# Nanobody mutations at a thioredoxin domain surface

The site on this thioredoxin domain-containing protein from Heterotrichida posed a mixed chemical problem. Aromatic and aliphatic side chains lay among acidic and basic ones, so a binder had to cover greasy surface without stranding nearby charges away from water.

Target sequence: MAFLGKILHSKAGNVSTSILSFKSPLLLYFSASWCPPCRSFTPILSEFYTKVNTPKKQCEIIFSTFDETKNDFDDYYEKMPWLTIPFEDKDIVINLAKKFEIESIPTLVLIDEKGNALSKSCRHEVTNKGVEALYSFKLLLSKN

Starting nanobody sequence: EVQLVESGGGLVQAGGSLRLSCVASGITLRNSTMAWYRQPPGNERDWVATIIPELGLLADSVKGRFTVSRDNAKNTLYLQMNSLEPEDTATYYCWDFRSRIWGQGTLVTVSS

The predicted pose of the binder on its target:
Amino acid sequence: MAFLGKILHSKAGNVSTSILSFKSPLLLYFSASWCPPCRSFTPILSEFYTKVNTPKKQCEIIFSTFDETKNDFDDYYEKMPWLTIPFEDKDIVINLAKKFEIESIPTLVLIDEKGNALSKSCRHEVTNKGVEALYSFKLLLSKN
Amino acid sequence: EVQLVESGGGLVQAGGSLRLSCVASGITLRNSTMAWYRQPPGNERDWVATIIPELGLLADSVKGRFTVSRDNAKNTLYLQMNSLEPEDTATYYCWDFRSRIWGQGTLVTVSS
Repeated sequence: MAFLGKILHSKAGNVSTSILSFKSPLLLYFSASWCPPCRSFTPILSEFYTKVNTPKKQCEIIFSTFDETKNDFDDYYEKMPWLTIPFEDKDIVINLAKKFEIESIPTLVLIDEKGNALSKSCRHEVTNKGVEALYSFKLLLSKN
Repeated sequence: EVQLVESGGGLVQAGGSLRLSCVASGITLRNSTMAWYRQPPGNERDWVATIIPELGLLADSVKGRFTVSRDNAKNTLYLQMNSLEPEDTATYYCWDFRSRIWGQGTLVTVSS
């Protein structure tokens, strides 16, 4: 888990990266509050997350912020029900963005336990298929 | 005092290219987060690109056509615009996140 650091934040407190499961889809969400397409996509992703995780958790999302200030980050993260890389861990976010060659945001990346990208086009799947995107993610994960 | 001055706009035919410049004074661009925004006629400013010290990020609508870069020696931010389309017509502004200062803008008009 070194590529995610040791600690993630959630709405319920800090979470160790050691508890992350790769038996279910794990997605990195690259986004920022200053990005209008990101602000439009976040509620769509939130609806997806809530639906696929009710009544049982079936995927996890980790927010990776490009917000410049803590206040902008905090305000934006309030709209998200999932986990986040702490704002202070900017180096982790930059290293991930370079590793996955992130050129635009919003970008949603499905990753495996080794930190490889299984898909970098997950935003399109969620937008086009809604909850059915989960099956595409599970299929990609089962083949690794 | 922070000052940002854009240049390089003009009239260009669809499919053409332009390079915009934003010369900064009062700040050092090397470690700055800077952005390009554009304001189409009669519309609000839209995000185009952001550069952080180690990474450039583009809006989906310009990905593959535009590139954001900087020259630290000249303290200048660039926006390279290729394969221009009429919908790229706008006044282009640079923005400094730390000082929250806009430049005065440079007009780009793309004709069909």

All structures and effects on binding were computed with a model rather than measured. Each step mutated the parent, meaning the best nanobody so far, and was compared with it. Numbering runs sequentially along each chain, not by an antibody scheme.

## Step 1: Leu56, Asn57 and Leu100

Leucine was put in place of Gly56, asparagine in place of Leu57 and leucine in place of Arg100. Gly56 had grazed target Ile102 and Glu103, Leu57 had rested on target Trp34, Phe66 and Ile105, and Arg100 had formed a salt bridge with target Asp72.

The combination was predicted to weaken binding greatly and was dropped. No reliable pose emerged. Losing both a hydrophobic contact and a charge pair may have been responsible, but the mutations could not be separated.

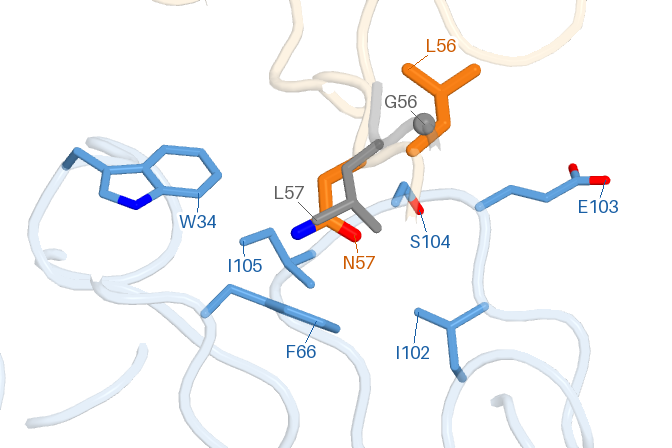
Leu56 and Asn57 laid onto the parent's pose near target Trp34, Phe66 and Ile105, with old side chains gray, new ones orange and target residues blue. Only one of the repeated predictions is pictured each time, with dashes for its possible hydrogen bonds; a bond that most other predictions lack is treated as absent in the text.

## Step 2: Lys30

The CDR1 mutation was lysine in place of Arg30, which had no lasting contact with the target. Predicted binding was essentially unchanged, and the parent stayed. Lysine made no steady contact either, consistent with a like-for-like exchange outside the interface.

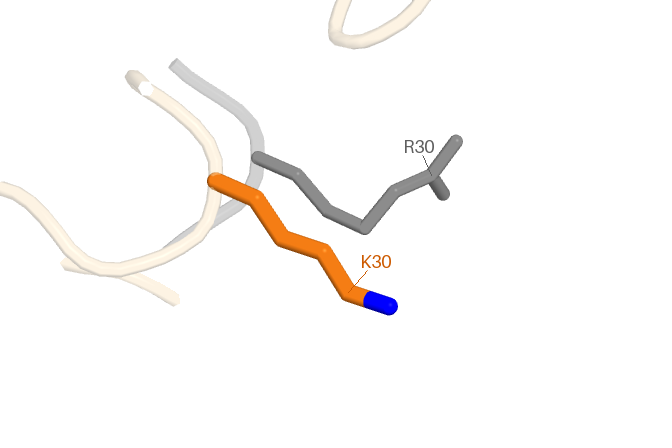
Lysine in place of Arg30, with no target residue near enough to draw.

## Step 3: Phe56

Phenylalanine was tried in place of Gly56, at the fringe of target Ile102 and Glu103. It was expected neither to help nor to hurt and was not kept. The ring scarcely reached those residues. Binder Leu57 gained contact with target Ser104, while binder Trp47 lost contact with target Pro36.

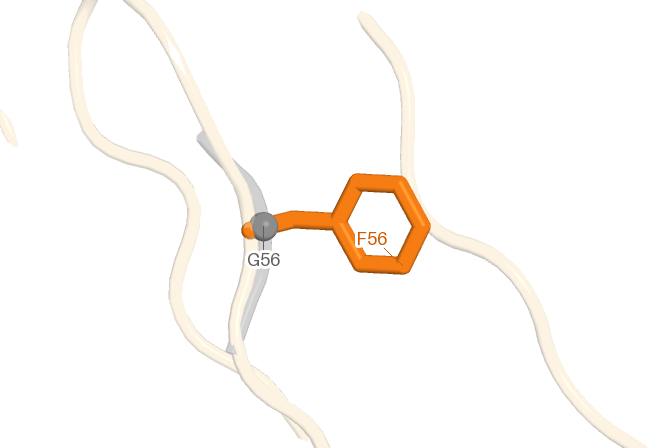
Phenylalanine in place of Gly56, with no target residue within drawing range.

## Step 4: Tyr55

This step put tyrosine in place of Leu55, which had lightly brushed target Phe66, Ala97 and Ile102. The model predicted little change in binding, so leucine remained.

Tyrosine lay against target Ala97, Lys98 and Ile102 and hydrogen-bonded to the backbone of Ala97 and Ile102. Binder Lys63 reached target Glu103, while binder Glu54 left target Ile94. The new hydrogen bonds may only have replaced those made with water.

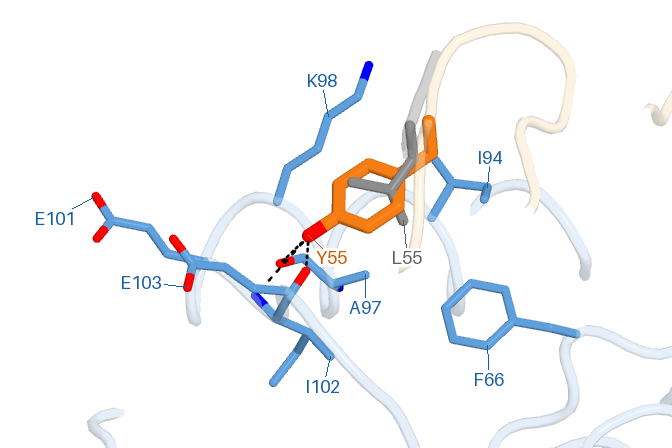
Tyrosine in place of Leu55, with target Phe66, Ala97, Lys98 and Ile102.

## Step 5: Met58

Methionine went in place of Leu58, whose backbone hydrogen-bonded to the backbone of target Glu103. No real effect on binding was predicted, and the parent was retained. The hydrogen bond survived, as suits a contact that does not use the side chain.

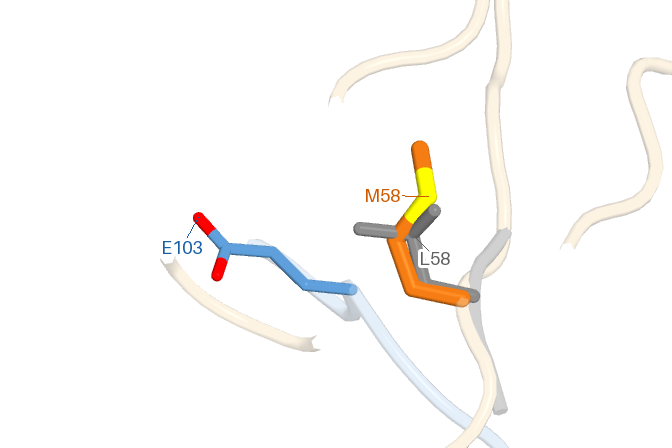
Methionine in place of Leu58, beside target Glu103.

## Step 6: Tyr58

The same backbone link to target Glu103 was probed with tyrosine in place of Leu58. This mutation was predicted to strengthen binding and was carried forward.

The link persisted, and binder Lys63 settled against target Glu103. That contact had also appeared in step 4 without benefit, so it was a weak explanation. The ring may have steadied this stretch of the binder better than leucine or methionine.

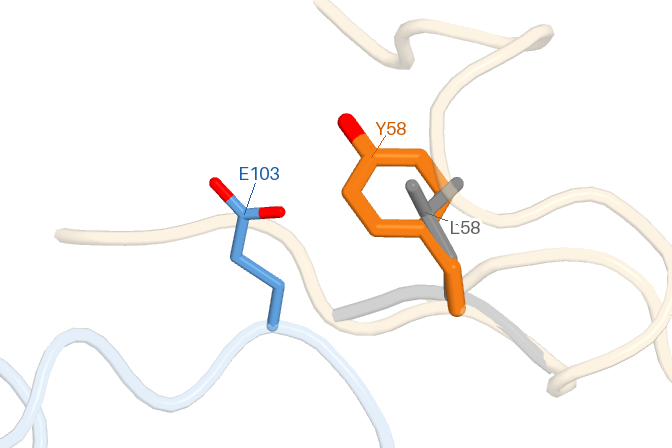
Tyrosine in place of Leu58, beside target Glu103.

## Step 7: Asp54

Aspartate was placed in the position of Glu54, which had leaned on target Ile94 and Lys98 and formed a salt bridge with the lysine. Predicted binding held level, and glutamate stayed. The shorter acid hardly reached either residue, suggesting that this salt bridge contributed little.

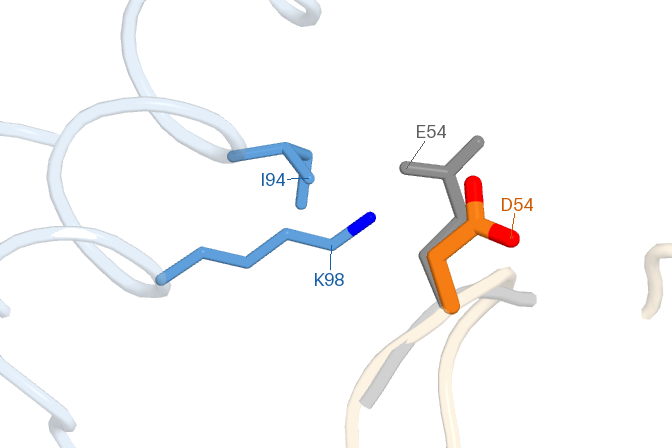
Aspartate in place of Glu54, with target Ile94 and Lys98.

## Step 8: Pro55 and Ile98

Proline in place of Leu55 was combined with isoleucine in place of Arg98. In this parent, Leu55 rested on target Ile94, and binder Arg98 formed a salt bridge with target Glu68.

The pair was expected to hurt severely and was discarded. The model found no dependable pose. Proline could have distorted CDR2, and isoleucine could not pair with an acid, but neither was tested alone.

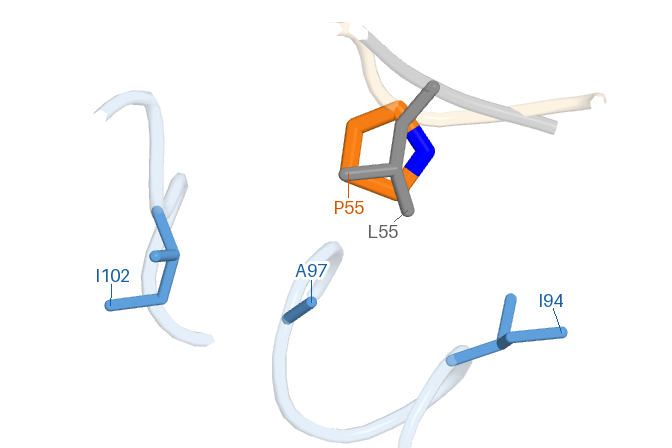
Proline in place of Leu55, with target Ile94, Ala97 and Ile102.

## Step 9: Ile56

Isoleucine was introduced in place of Gly56, which still only skimmed target Ile102 and Glu103. Stronger binding was predicted, and this variant became the parent.

Isoleucine itself remained marginal to the interface, but neighboring binder Leu57 gained contact with target Glu103. A side chain branched next to the backbone may have restricted the loop in a way that glycine, leucine and phenylalanine would not.

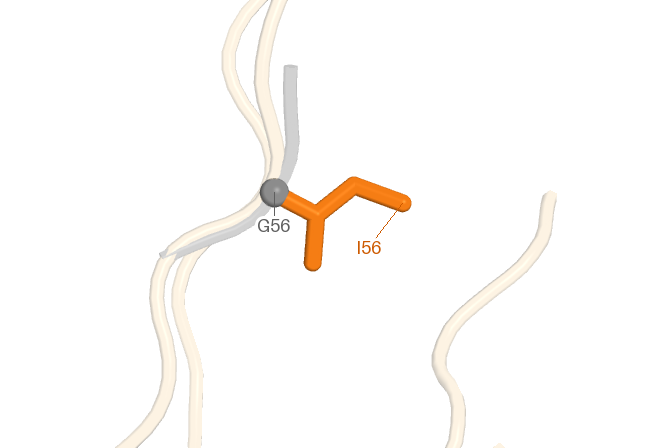
Isoleucine in place of Gly56, with no target residue close enough to show.

## Step 10: Val52 and Asp54

Two side chains were shortened, with valine in place of Ile52 and aspartate in place of Glu54. Ile52 had touched target Phe66, while Glu54 had contacted target Ile94 and paired with target Lys98.

Together they were predicted to weaken binding, and neither was adopted. Valine lost Phe66 and only grazed Ile94, and aspartate touched Ile94 and Lys98 without a salt bridge. Because Asp54 alone had been neutral in an earlier parent, the lost hydrophobic reach at position 52 was the likelier cause.

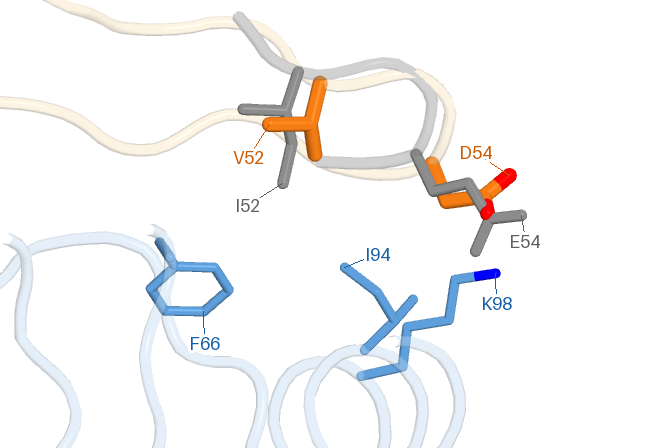
Valine in place of Ile52 and aspartate in place of Glu54, with target Phe66, Ile94 and Lys98.

## Step 11: Lys30 and Ser33

Lysine in place of Arg30 was paired with serine in place of Thr33. Arg30 had no steady partner, whereas Thr33 hydrogen-bonded to target Glu68. The mutations were expected to help, and both entered the parent.

Serine kept the hydrogen bond and also nestled against Glu68, while lysine stayed out of contact. Given the neutral result of step 2, serine probably supplied the gain, perhaps because shedding a methyl group let it sit closer to the acid.

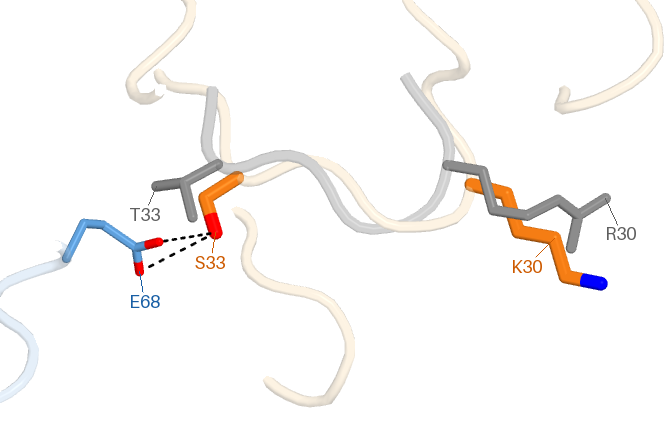
Serine in place of Thr33 and lysine in place of Arg30, with target Glu68.

## Step 12: Tyr50, Phe52 and Gln54

CDR2 received tyrosine in place of Thr50, phenylalanine in place of Ile52 and glutamine in place of Glu54. Thr50 had rested on target Trp34, Ile52 now only brushed target Phe66, Glu68 and Ile94, and Glu54 had contacted target Ile94 and paired with target Lys98.

A large loss of binding was predicted, so the parent stood. Yet tyrosine kept Trp34 and hydrogen-bonded to Glu68, phenylalanine met Phe66, and glutamine touched Lys98 with a hydrogen bond replacing the salt bridge. These contacts did not explain the size of the loss, although two added rings may have crowded the interface.

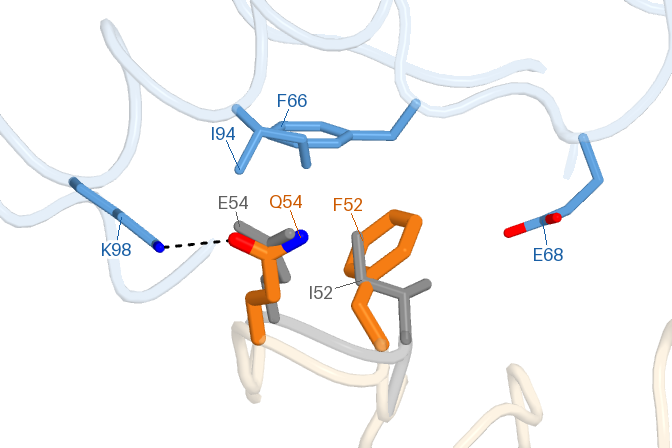
Phenylalanine in place of Ile52 and glutamine in place of Glu54, with target Phe66, Glu68, Ile94 and Lys98.

## Step 13: Ile29, Arg53 and Ile97

This step used isoleucine in place of Leu29, arginine in place of Pro53 and isoleucine in place of Phe97. Only Phe97 had held steady contacts, with target Trp34 and Glu68. The set was predicted to strengthen binding, and all three were kept.

Arg53 formed a salt bridge with target Asp91 and lay along target Ile94, which binder Glu54 vacated. Ile97 preserved both contacts, and Ile29 made none. Binder Trp95 reached target Trp34, and binder Tyr58 added a backbone hydrogen bond to target Ser104. The new charge pair was a plausible contributor, though this step did not isolate it.

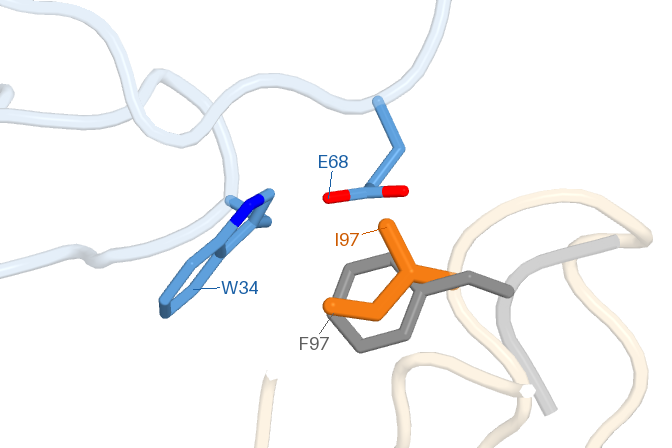
Isoleucine in place of Phe97, with target Trp34 and Glu68.

## Step 14: Asp54

Aspartate in place of Glu54 was tested in the new parent, where glutamate lay against target Lys98 in a salt bridge. The predicted effect was negligible, and glutamate was retained. Aspartate kept the salt bridge but lost the packing, suggesting that either acid suited this position.

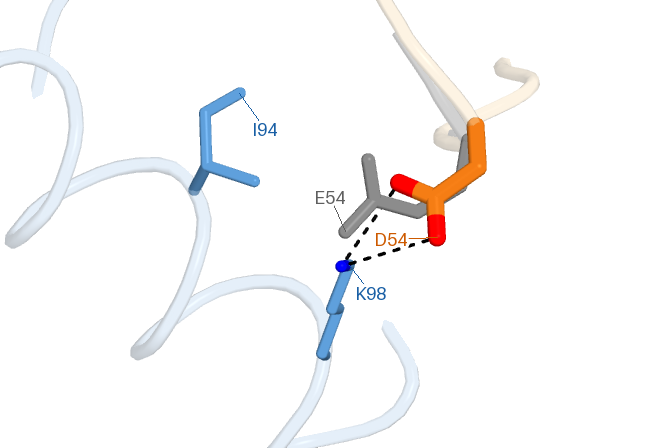
Aspartate in place of Glu54, near target Ile94 and Lys98.

## Step 15: Gly53 and Gly56

Glycine went in place of both Arg53, which engaged target Asp91 and Ile94, and Ile56, which skirted target Ile102 and Glu103. The double mutation was expected to hurt and was set aside.

Gly53 held no contact, and Gly56 remained peripheral. Binder Glu54 also lost target Lys98, and binder Ser33 no longer packed against target Glu68. A looser CDR2 may have compounded the missing arginine contacts.

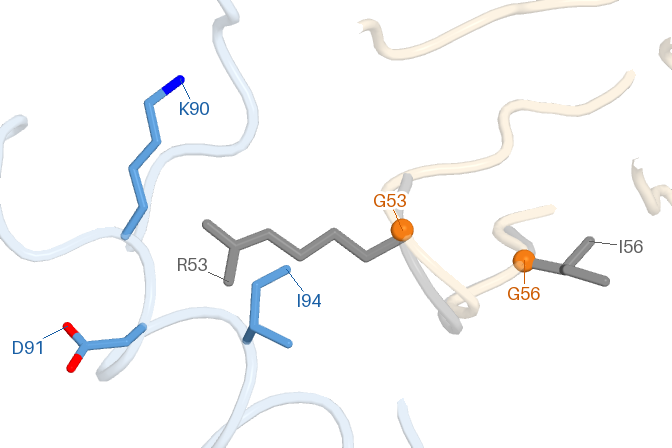
Glycine in place of Arg53 and Ile56, with target Lys90, Asp91 and Ile94.

## Step 16: Tyr53

Tyrosine was tried in place of Arg53, the partner of target Asp91 and Ile94. The model predicted weaker binding, so arginine stayed. Tyrosine still covered Ile94, and binder Ile52 gained contact with target Glu68, but the salt bridge was gone. This single mutation suggested that the positive charge mattered beyond bulk alone.

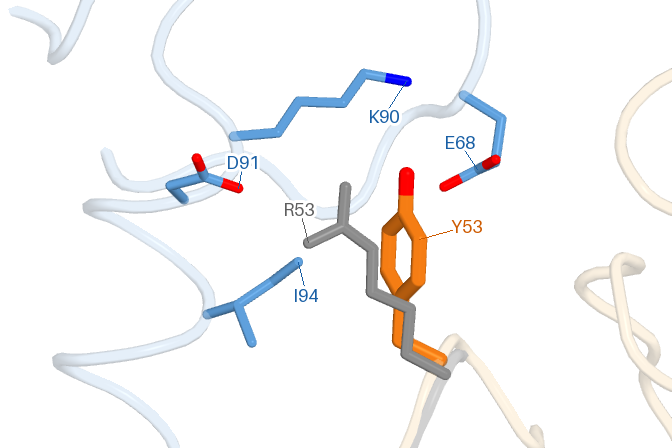
Tyrosine in place of Arg53, with target Glu68, Lys90, Asp91 and Ile94.

## Step 17: Tyr55 and Thr100

Tyrosine in place of Leu55 accompanied threonine in place of Arg100. Leu55 now sat against target Phe66, Ile94 and Ala97, and Arg100 paired with target Asp72. This pair was predicted to weaken binding and was not kept.

Tyrosine retained those contacts, reached target Lys98 and hydrogen-bonded to the backbone of target Ala97 and Ile102, while threonine lost touch with the target. Binder Ile52, Leu57 and Lys63 gained contacts, but binder Arg53 left target Ile94. Since Tyr55 had been neutral in step 4, the missing Asp72 salt bridge was the more probable cause.

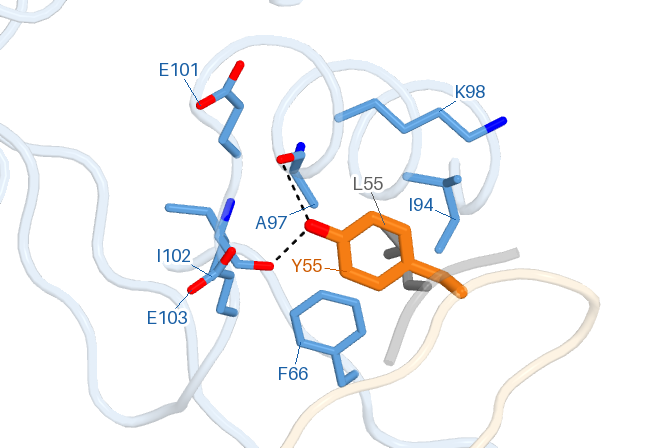
Tyrosine in place of Leu55, with target Phe66, Ile94, Ala97, Lys98 and Ile102.

## The resulting design

The best design came from step 13 and carried Ile29, Lys30, Ser33, Arg53, Ile56, Tyr58 and Ile97. It was predicted to bind far more strongly than the starting nanobody, with a confidently modelled interface.

Final nanobody sequence: EVQLVESGGGLVQAGGSLRLSCVASGITIKNSSMAWYRQPPGNERDWVATIIRELILYADSVKGRFTVSRDNAKNTLYLQMNSLEPEDTATYYCWDIRSRIWGQGTLVTVSS

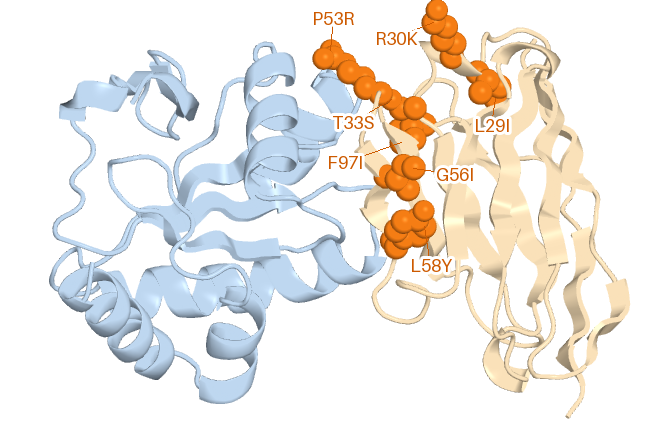
The whole final complex, with the target pale blue, the binder pale orange and side chains that differ from the start as orange spheres.

## What the predictions favored at this site

The predictions favored a hydrophobic center ringed by polar partners. Binder Trp47, Thr50, Trp95 and Ile97 surrounded target Trp34, whose backbone hydrogen-bonded to binder Tyr37. Binder Ile52, Leu55 and Leu57 supplied aliphatic cover for target Phe66 and its hydrophobic neighbors.

Around this center, the model favored arginine at binder position 53 for target Asp91, and probably arginine at 100 for target Asp72 and a small hydroxyl side chain at 33 for target Glu68. Either acid served at binder position 54 opposite target Lys98. Binder Asp60 engaged target Ser104 and Arg123 but was never varied. Isoleucine at 56 and tyrosine at 58 were preferred, perhaps for shaping the binder where its backbone met target Glu103 and Ser104.

The predictions argued against removing the charge of binder Arg53. On the less certain evidence of combined mutations, they also disfavored uncharged replacements for binder Arg98 or Arg100, valine at 52, paired rings at 50 and 52, proline at 55 and asparagine at 57. Additional contacts alone did not reliably improve predicted binding.